The target is a thioredoxin from Bacteroidota: MNSFETHIKGDKPVIVDFFAEWCGPCKMMPPILKEVKDKVGEKATVLKMDIDKNPAYARRYGVQSVPTLMIFRNGQVVWRTSGVTPAREIIRQLDQL

The starting antibody Fv, with its heavy chain (HC) and light chain (LC) each numbered sequentially: VH: EVQLVESGGGLVQPGGSLRLSCAASGFTFSKFPMNWVRQAPGKGLEWVANIGPEGYNTYYVDSVRGRFTISRDNAKNSLYLQMNSLRAEDTAVYYCARGLYDKDDYDDGVFAYWGQGTLVTVSS VL: DIQMTQSPSTLSASVGDRVTITCRASQSVYNFLAWYQQKPRKAPKLLIYKASTLQSGVPSRFSGSGSGTEFTLTISSLQPDDFATYYCQQAQKIPLTFGGGTKVEIK

The predicted pose of the binder on its target:
Amino acid sequence: MNSFETHIKGDKPVIVDFFAEWCGPCKMMPPILKEVKDKVGEKATVLKMDIDKNPAYARRYGVQSVPTLMIFRNGQVVWRTSGVTPAREIIRQLDQL
Amino acid sequence: EVQLVESGGGLVQPGGSLRLSCAASGFTFSKFPMNWVRQAPGKGLEWVANIGPEGYNTYYVDSVRGRFTISRDNAKNSLYLQMNSLRAEDTAVYYCARGLYDKDDYDDGVFAYWGQGTLVTVSS
Amino acid sequence: DIQMTQSPSTLSASVGDRVTITCRASQSVYNFLAWYQQKPRKAPKLLIYKASTLQSGVPSRFSGSGSGTEFTLTISSLQPDDFATYYCQQAQKIPLTFGGGTKVEIK
């Protein structure tokens, strides 16, 4: 079963890190997202999406730069941002859902 | 070893079109995103466009969006820039550039390799 | 967009001088900052990336420092080959943007 499709359709928020292997700033996002996951626990799922391996998803969601972070809930993008984003801001957005 | 050679520059009237090419050698072209960077005469550098390794993802500076199209042909190891609706402010030397690749460092936004450039002059 | 402000625009120096060039970003670029050298009618040459990492083949008299919004390029003892224009560039976020350049001239 496709983990991405299953997760984004659920009621539980899903944080998706759109990245590319060639993207230097993208390397900062995994530790930031680990900090987010450590603080929010089971309240949100963190996934990664390689835009070069998944160009259809990058096109569908209008990914125009990397890193791009999106929060999905019930199949809908409820928040998005581009560039390196600190954990505090991500957590603040999760709390406002 | 890495070589990038631009061509297709020239003199064109405002509203005209040109197609720039960049021939790549010395590396596995299809594994790398590629960039165009320009420099107006006597001025600084401006990033223009980027294309992902397989040609699906493209990005542009706002001033050229809708007028310029970056593309690539991985079978020919070639990068292209189709420039339409050219304006005087597009006058520049256009460089083909490849990002940094080291066994421990990757960053397409850091330009480790450049071609010699090709001059585009847009003048009435 | 992230604006890069480079100073000074022109700098006169003698061989052997210590030269410092400053670059400021309008918002944090973390350490995603590169420095290039460009001579007339030549393509730019990468000197430094990640603010302080020296590119292979670049002489050790070049060094970079800074993070966030303020960065410097230092040439510890200027050599004749170093008279050129220098550019900073942020690599944190598209559109990638360059400083206006610093021309280092013979005094």
């Amino acid at each position: 079963m496709n983990s991405f499709e299953t997760h984004i359709k659920g009621d539980k928020p899903v944080i998706v890190d759109f990245f590319a292997e060639w993207c230097g700033p993208c390397k900062m996002m995994p530790p930031i997202l680990k900090e987010v996951k450590d603080k929010v626990g089971e309240k949100a799922t963190v996934l990664k999406m390689d835009i070069d391996k998944n160009p259809a998803y990058a096109r569908r969601y209008g990914v125009q730069s990397v890193p791009t972070l999106m929060i999905f809930r019930n199949g809908q993008v409820v928040w998005r941002t581009s560039g390196v984003t600190p954990a505090r801001e991500i957590i603040r957005q999760l709390d406002q859902l | 070893e890495v070589q990038l050679v631009e061509s297709g520059g020239g003199l064109v009237q405002p509203g005209g079109s040109l197609r720039l090419s960049c021939a790549a050698s010395g590396f596995t072209f299809s594994k790398f995103p590629m960039n165009w960077v320009r420099q107006a005469p006597g001025k600084g550098l401006e990033w223009v466009a980027n294309i992902g390794p397989e040609g699906y993802n493209t990005y542009y500076v706002d001033s050229v969006r809708g007028r310029f199209t970056i593309s690539r042909d991985n079978a020919k190891n070639s990068l292209y820039l189709q420039m339409n609706s050219l304006r005087a402010e597009d006058t520049a030397v256009y460089y083909c550039a490849r990002g940094l690749y080291d066994k421990d460092d990757y960053d397409d936004g850091v330009f480790a390799y450049w071609g010699q450039g090709t001059l585009v002059t847009v003048s009435s | 967009d992230i604006q890069m402000t480079q100073s000074p625009s022109t700098l006169s120096a003698s061989v052997g001088d210590r030269v410092t060039i400053t670059c400021r970003a309008s918002q944090s670029v973390y350490n995603f900052l590169a420095w290039y050298q460009q001579k007339p009618r030549k393509a730019p040459k990468l000197l430094i990336y990640k603010a302080s990492t020296l590119q292979s083949g670049v002489p050790s008299r070049f060094s970079g420092s800074g993070s966030g919004t303020e960065f410097t390029l230092t040439i510890s003892s200027l050599q004749p080959d170093d008279f050129a224009t220098y550019y900073c560039q942020q690599a944190q976020k598209i559109p990638l943007t360059f400083g206006g350049g610093t021309k280092v001239e013979i005094k």

All structures and binding effects described here were computed, and none was measured.

Trial 1 was HC Asp107Thr, at a CDR-H3 aspartate that rested against target Gly24. Per the model, it probably lowered affinity, so the starting design remained the baseline. The variant could not be placed reliably on the target, leaving no new contacts to read. The loop may have needed the carboxylate, or it may have accommodated a beta-branched side chain poorly.

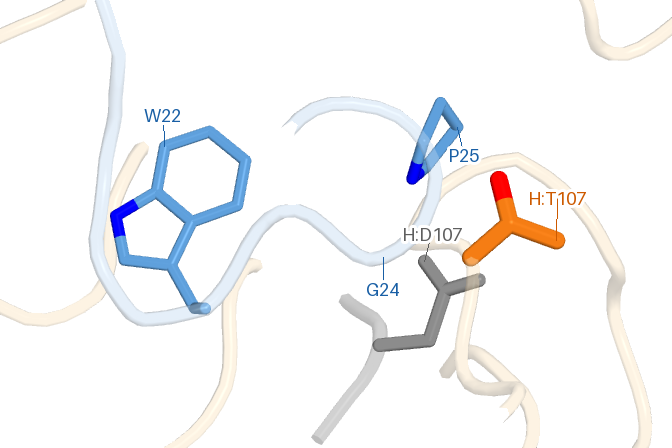
HC Asp107Thr near target Trp22, Gly24 and Pro25, with the old side chain gray, the new one orange and target residues blue. The close-ups each come from a single predicted structure, whose polar contacts are dashed; the description keeps to bonds found in a majority of the models.

Trial 2 moved next door with HC Tyr106Pro, where the tyrosine's backbone had hydrogen-bonded to target Lys27. This variant was predicted to be a stronger binder and became the baseline. The proline lay against target Trp22 and Lys27. Elsewhere, LC Gln92 gained contact with target Val84, while HC Asp107 came away from target Gly24. My inference is that removing the bulky aromatic ring let CDR-H3 settle more comfortably beside the tryptophan.

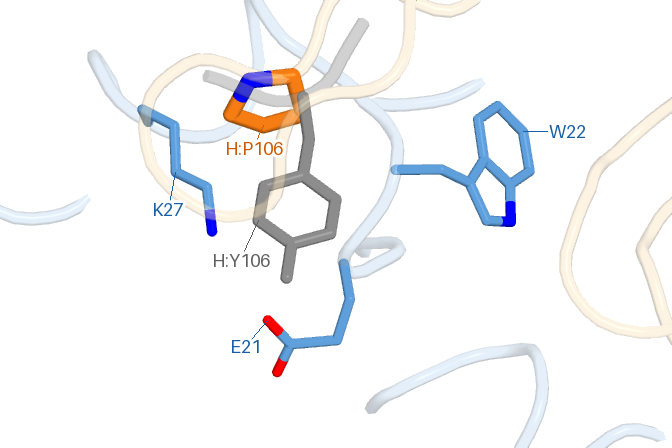
HC Tyr106Pro with target Glu21, Trp22 and Lys27.

Trial 3 combined HC Pro53Arg/LC Tyr30Met. The CDR-H2 proline had touched target Trp22, and the CDR-L1 tyrosine had covered target Met28 and Val84, hydrogen-bonding to the latter's backbone. With both introduced, the prediction was much looser binding, and the pair was dropped. No dependable binding geometry emerged. Methionine lacks tyrosine's ring and hydroxyl, and arginine puts a long, charged chain where a compact one had been, so either change or both could have been responsible.

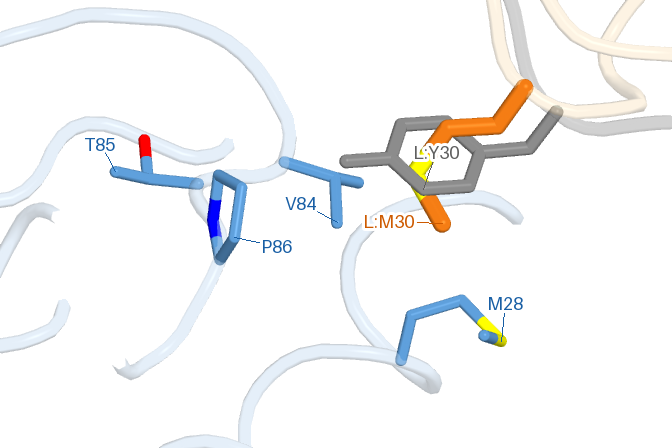
LC Tyr30Met with target Met28, Val84, Thr85 and Pro86.

Trial 4 was HC Glu54Lys, a charge reversal at a CDR-H2 position with no consistent target contact. With it, the antibody was expected to bind more tightly, and the change was kept. The lysine found no lasting partner either, so direct contacts did not explain the gain. Target Asp52 was nearby, which makes relief of longer-range charge repulsion plausible.

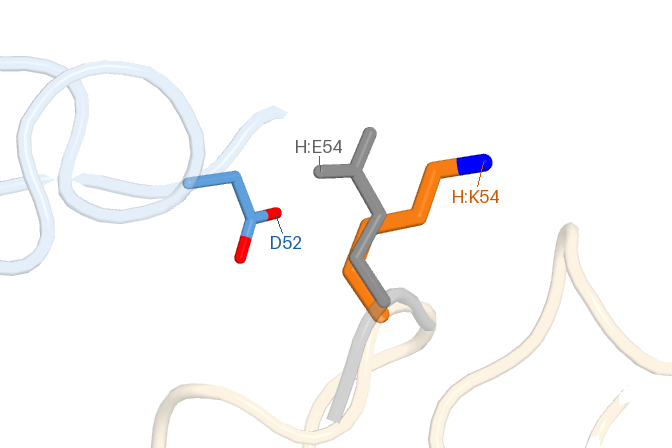
HC Glu54Lys with target Asp52.

Trial 5 brought LC Phe32Leu to CDR-L1, where the ring had lain across target Gly24, Pro25 and Met28. Predicted affinity worsened sharply, and the phenylalanine stayed. The complex could no longer be modelled with confidence. Leucine is hydrophobic too, but it probably could not replace a broad, flat face against the start of this target helix, where glycine leaves the backbone exposed.

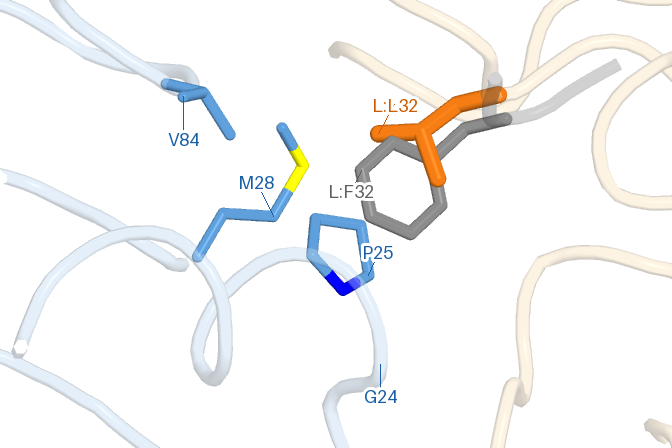
LC Phe32Leu with target Gly24, Pro25, Met28 and Val84.

Trial 6 was LC Ile94Ser, at a CDR-L3 isoleucine that leaned on target Ser65. As I read the prediction, this was a gain for binding, and it joined the baseline. The new serine only grazed target Ser65. A small polar group may have suited this polar target loop better than a branched hydrocarbon did, even though it made less contact.

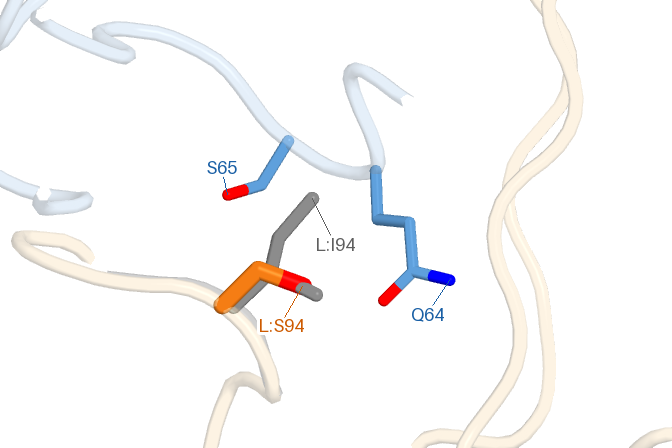
LC Ile94Ser with target Gln64 and Ser65.

Trial 7 tested HC Asp108Asn. This CDR-H3 aspartate had sat against target Trp22, their backbones joined by a hydrogen bond. According to the model, affinity probably did not shift, and the baseline stood. Asparagine preserved both interactions. A main-chain bond needs no carboxylate, which likely explains why a neutral residue of similar shape served as well.

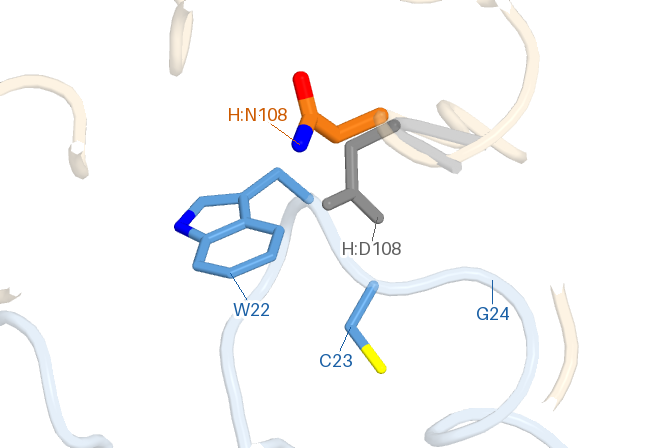
HC Asp108Asn with target Trp22, Cys23 and Gly24.

Trial 8 paired HC Tyr56Asp/Pro106Tyr. In the baseline, the CDR-H2 tyrosine touched target Pro55 and the proline touched target Trp22. The variant was computed to be a weaker binder and was set aside. HC Asp56 still reached target Pro55, the restored HC Tyr106 met target Glu21, Trp22 and Lys27, and HC Asp107 gained a hydrogen bond to the backbone of target Gly24. Those extra contacts did not account for the result. Undoing trial 2 may have hurt, as may trading an aromatic ring for a charge beside the target's proline, but the two effects were not separated.

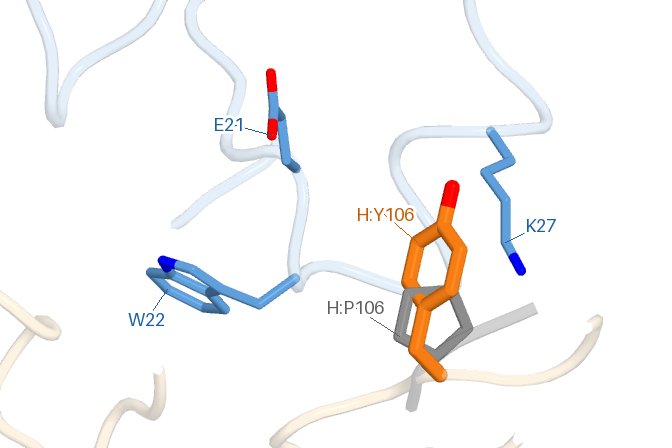
HC Pro106Tyr with target Glu21, Trp22 and Lys27.

Trial 9 was HC Pro33Ala, at a CDR-H1 proline that also bordered target Trp22. Introducing it gave looser binding in the model, so proline was retained. Alanine still touched the tryptophan, and the contacts offered no clear explanation. A smaller nonpolar surface or a more flexible loop might have mattered in this baseline.

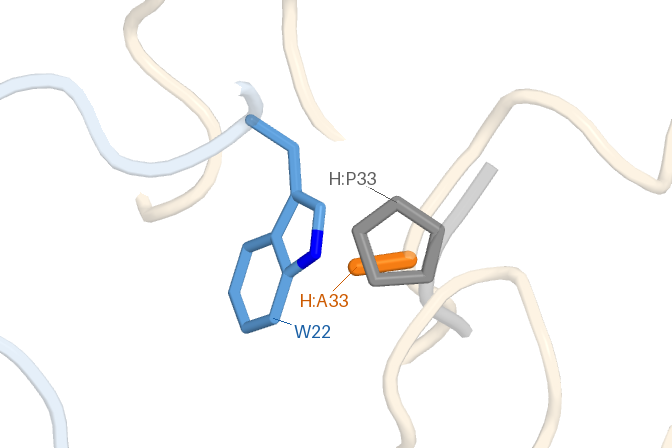
HC Pro33Ala with target Trp22.

Trial 10 tried LC Leu96Phe, at a CDR-L3 leucine with no persistent contact with the target. The antibody was expected to bind about as tightly as before, and the change was not adopted. Phenylalanine did not engage the target either, so the extra bulk was apparently tolerated without being useful.

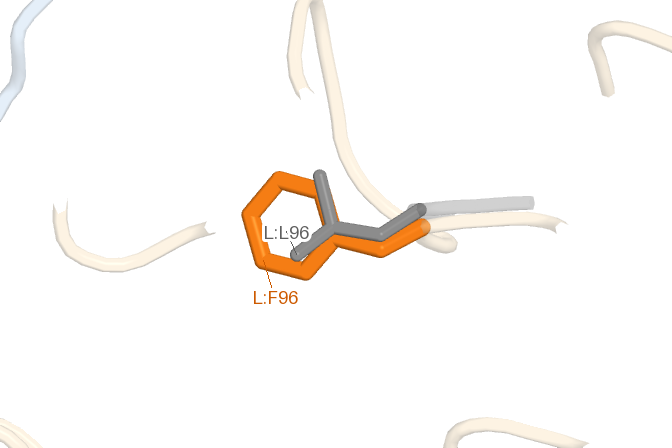
LC Leu96Phe, with no target residue close enough to draw.

Trial 11 combined HC Tyr59Lys/LC Ala91Val. The CDR-H2 tyrosine had rested on target Gln64 and Ser65, while the CDR-L3 alanine just brushed target Pro25. Computed affinity worsened, and neither change was kept. Lysine held on to target Gln64 but lost Ser65, and valine remained as marginal as alanine. HC Asn57 also gave up its packing and hydrogen bond with target Ile51, bonding to the backbone of target Val63 instead. I suspect that losing the ring disturbed CDR-H2, although the valine could have contributed.

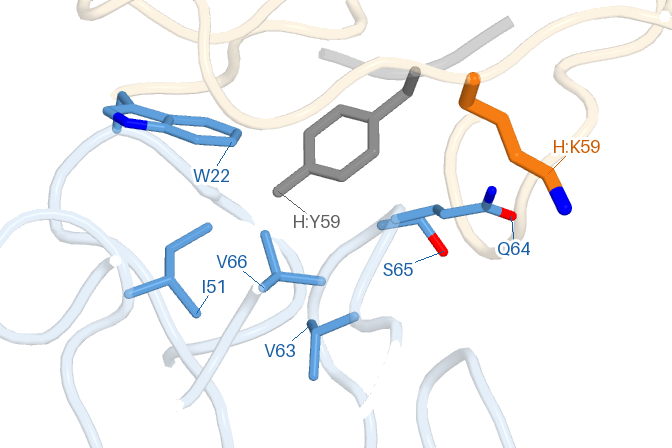
HC Tyr59Lys with target Ile51, Val63, Gln64 and Ser65 among the residues drawn.

Trial 12 changed that same alanine at the fringe of target Pro25 on its own, as LC Ala91Ser. The way I see it, this was a predicted non-event, and alanine stayed. Serine made equally faint contact, suggesting that its hydroxyl had little to work with.

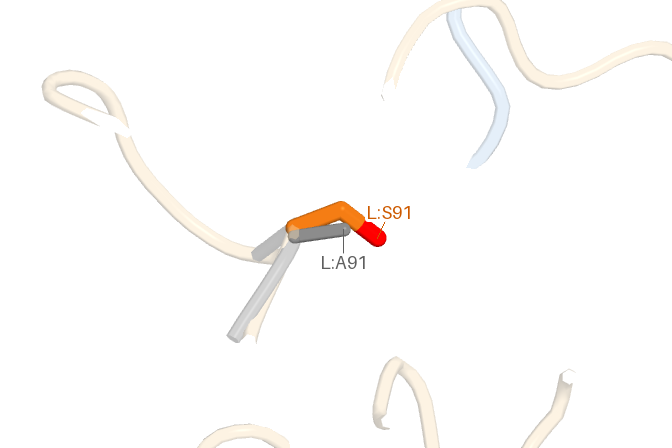
LC Ala91Ser, with no target residue within drawing range.

Trial 13 was HC Pro106Gly, removing the ring that sat against target Trp22. The model suggested essentially unaltered affinity, so proline remained. Glycine only skimmed target Gly24 and Lys27, while HC Tyr101 came into contact with the tryptophan, perhaps compensating. Since flexible glycine matched rigid proline, the gain in trial 2 probably owed more to removing tyrosine than to stiffening the loop.

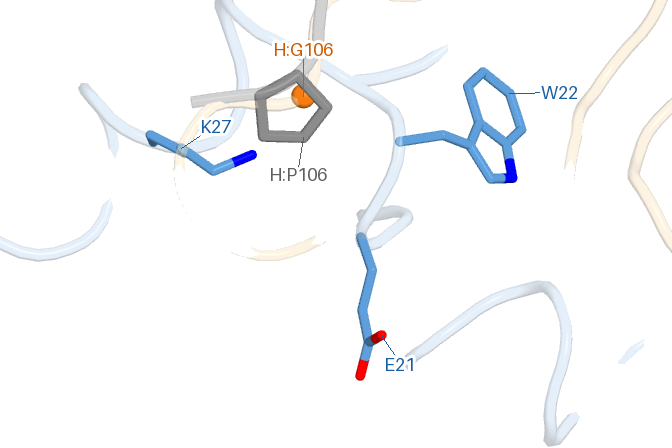
HC Pro106Gly with target Glu21, Trp22 and Lys27.

Trial 14 paired HC Tyr59Phe/Asp102Asn. The tyrosine had contacted target Gln64 and Ser65, and the CDR-H3 aspartate had no regular partner on the target. This variant was predicted to be a stronger binder, and both changes entered the baseline. Phenylalanine kept the old contacts and added target Ile51, while HC Asn57 gained a hydrogen bond to target Asp52. HC Asn102 remained unengaged. Dropping the hydroxyl may have let the ring approach the nonpolar isoleucine, but removing a negative charge could also have helped, and neither change was tested alone.

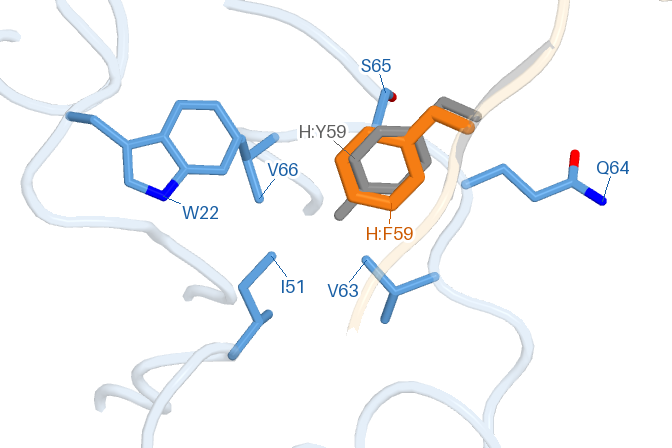
HC Tyr59Phe with target residues including Ile51, Gln64 and Ser65.

Trial 15 was HC Asn57Gly. This CDR-H2 asparagine had nestled against target Ile51 and hydrogen-bonded both to its backbone and to target Asp52. With glycine, the antibody was expected to bind about as tightly, and the baseline was unchanged. Glycine scarcely reached target Trp22 and Ile51. New contacts formed between HC Phe59 and target Val66, HC Tyr101 and target Trp22, and HC Pro106 and target Cys23. Meanwhile, the backbone bonds from HC Pro106 to target Gly24 and from HC Asp108 to target Trp22 disappeared, as did the contact of HC Asp107 with target Gly24. The interface seemed to trade hydrogen bonds for packing at little net cost.

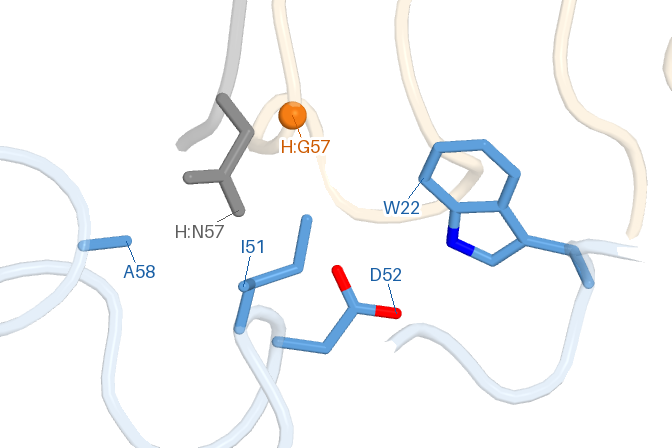
HC Asn57Gly with target Trp22, Ile51, Asp52 and Ala58.

Trial 16 repeated HC Pro33Ala on the newer baseline, where the proline still adjoined target Trp22. This time, introducing it left predicted binding steady, and it was not carried forward. Alanine kept the tryptophan contact, and HC Tyr56 picked up target Asp52. The contrast with trial 9 suggests that the value of this proline depended on the surrounding sequence.

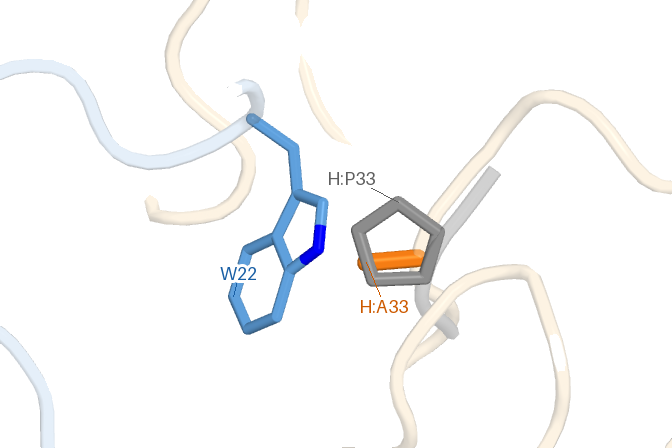
HC Pro33Ala beside target Trp22.

Trial 17 combined HC Pro53Tyr/Pro106Arg. Both prolines had flanked target Trp22, and HC Pro106 had also touched target Lys27 and shared a backbone hydrogen bond with target Gly24. Modelled affinity was maintained, and the prolines stayed. Tyrosine contacted target Trp22 and Asp52. Arginine kept the tryptophan contact and formed a salt bridge with target Glu21, but lost the proline's other interactions. HC Phe32 and Tyr101 also reached the tryptophan, and HC Asp107 bonded to the backbone of target Gly24. These gains may have been offset by the losses and by the cost of desolvating the charged pair.

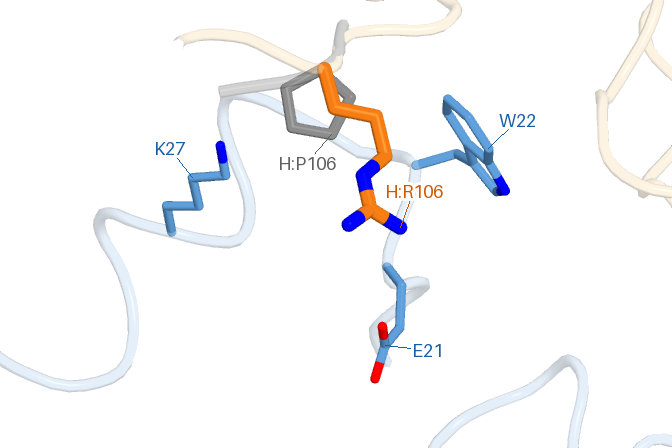
HC Pro106Arg with target Glu21, Trp22 and Lys27.

Trial 18 was LC Lys93Asn, at a CDR-L3 lysine lying along target Ser82 and Gly83. I read the computed result as neutral for binding, and lysine was retained. Asparagine kept that packing and hydrogen-bonded to both residues' backbones and to the serine's side chain. However, neighbouring LC Gln92 lost its bond to the backbone of target Val84, which may have cancelled any benefit.

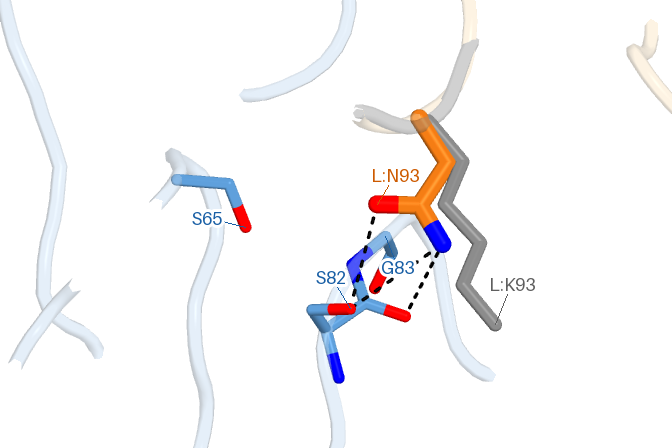
LC Lys93Asn with target Ser65, Ser82 and Gly83.

The best design overall was the baseline set in trial 14, carrying HC Glu54Lys/Tyr59Phe/Asp102Asn/Tyr106Pro and LC Ile94Ser. It was predicted to bind far better than the starting antibody, and its interface was modelled with confidence.

Its sequence: VH: EVQLVESGGGLVQPGGSLRLSCAASGFTFSKFPMNWVRQAPGKGLEWVANIGPKGYNTFYVDSVRGRFTISRDNAKNSLYLQMNSLRAEDTAVYYCARGLYNKDDPDDGVFAYWGQGTLVTVSS VL: DIQMTQSPSTLSASVGDRVTITCRASQSVYNFLAWYQQKPRKAPKLLIYKASTLQSGVPSRFSGSGSGTEFTLTISSLQPDDFATYYCQQAQKSPLTFGGGTKVEIK

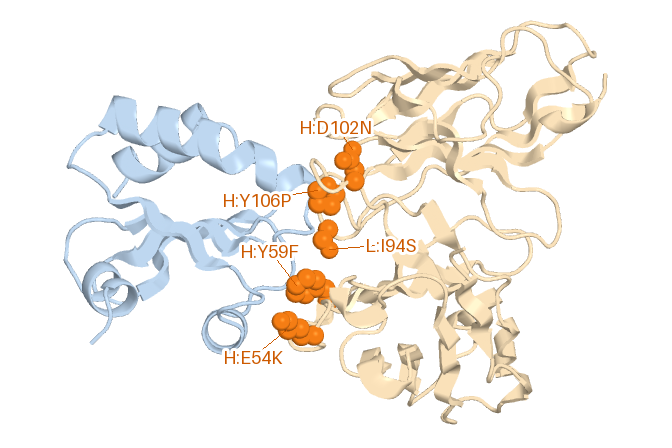
The whole final complex, with the target pale blue, the binder pale orange and side chains that differ from the start shown as orange spheres.

For this target, the predictions favored surrounding its Trp22 with HC Pro33, Pro53, Pro106 and Asp108, supported by backbone hydrogen bonds to target Trp22 and Gly24. There was some latitude here: asparagine served at HC 108, and glycine matched proline at HC 106, where tyrosine did worse. Aromatic rings carried much of the remaining interface, with LC Phe32 on target Gly24, Pro25 and Met28, LC Tyr30 on target Met28 and Val84, HC Tyr56 on target Pro55, and HC Phe59 on target Ile51, Gln64 and Ser65. Of these, only LC Phe32 was tested by a single change. HC Asn57 added polar contacts at target Ile51 and Asp52, and LC Gln92 and Lys93 lined target Ser82 to Val84.

The predictions also favored a small polar residue at LC 94 and lysine over glutamate at HC 54. They argued against leucine at LC 32 and threonine at HC 107 and, less certainly because the changes came in pairs, against methionine at LC 30, arginine at HC 53, aspartate at HC 56 and lysine at HC 59. Extra hydrogen bonds or a salt bridge did not reliably improve predicted binding, so I would preserve the aromatic faces and the fit around target Trp22 first.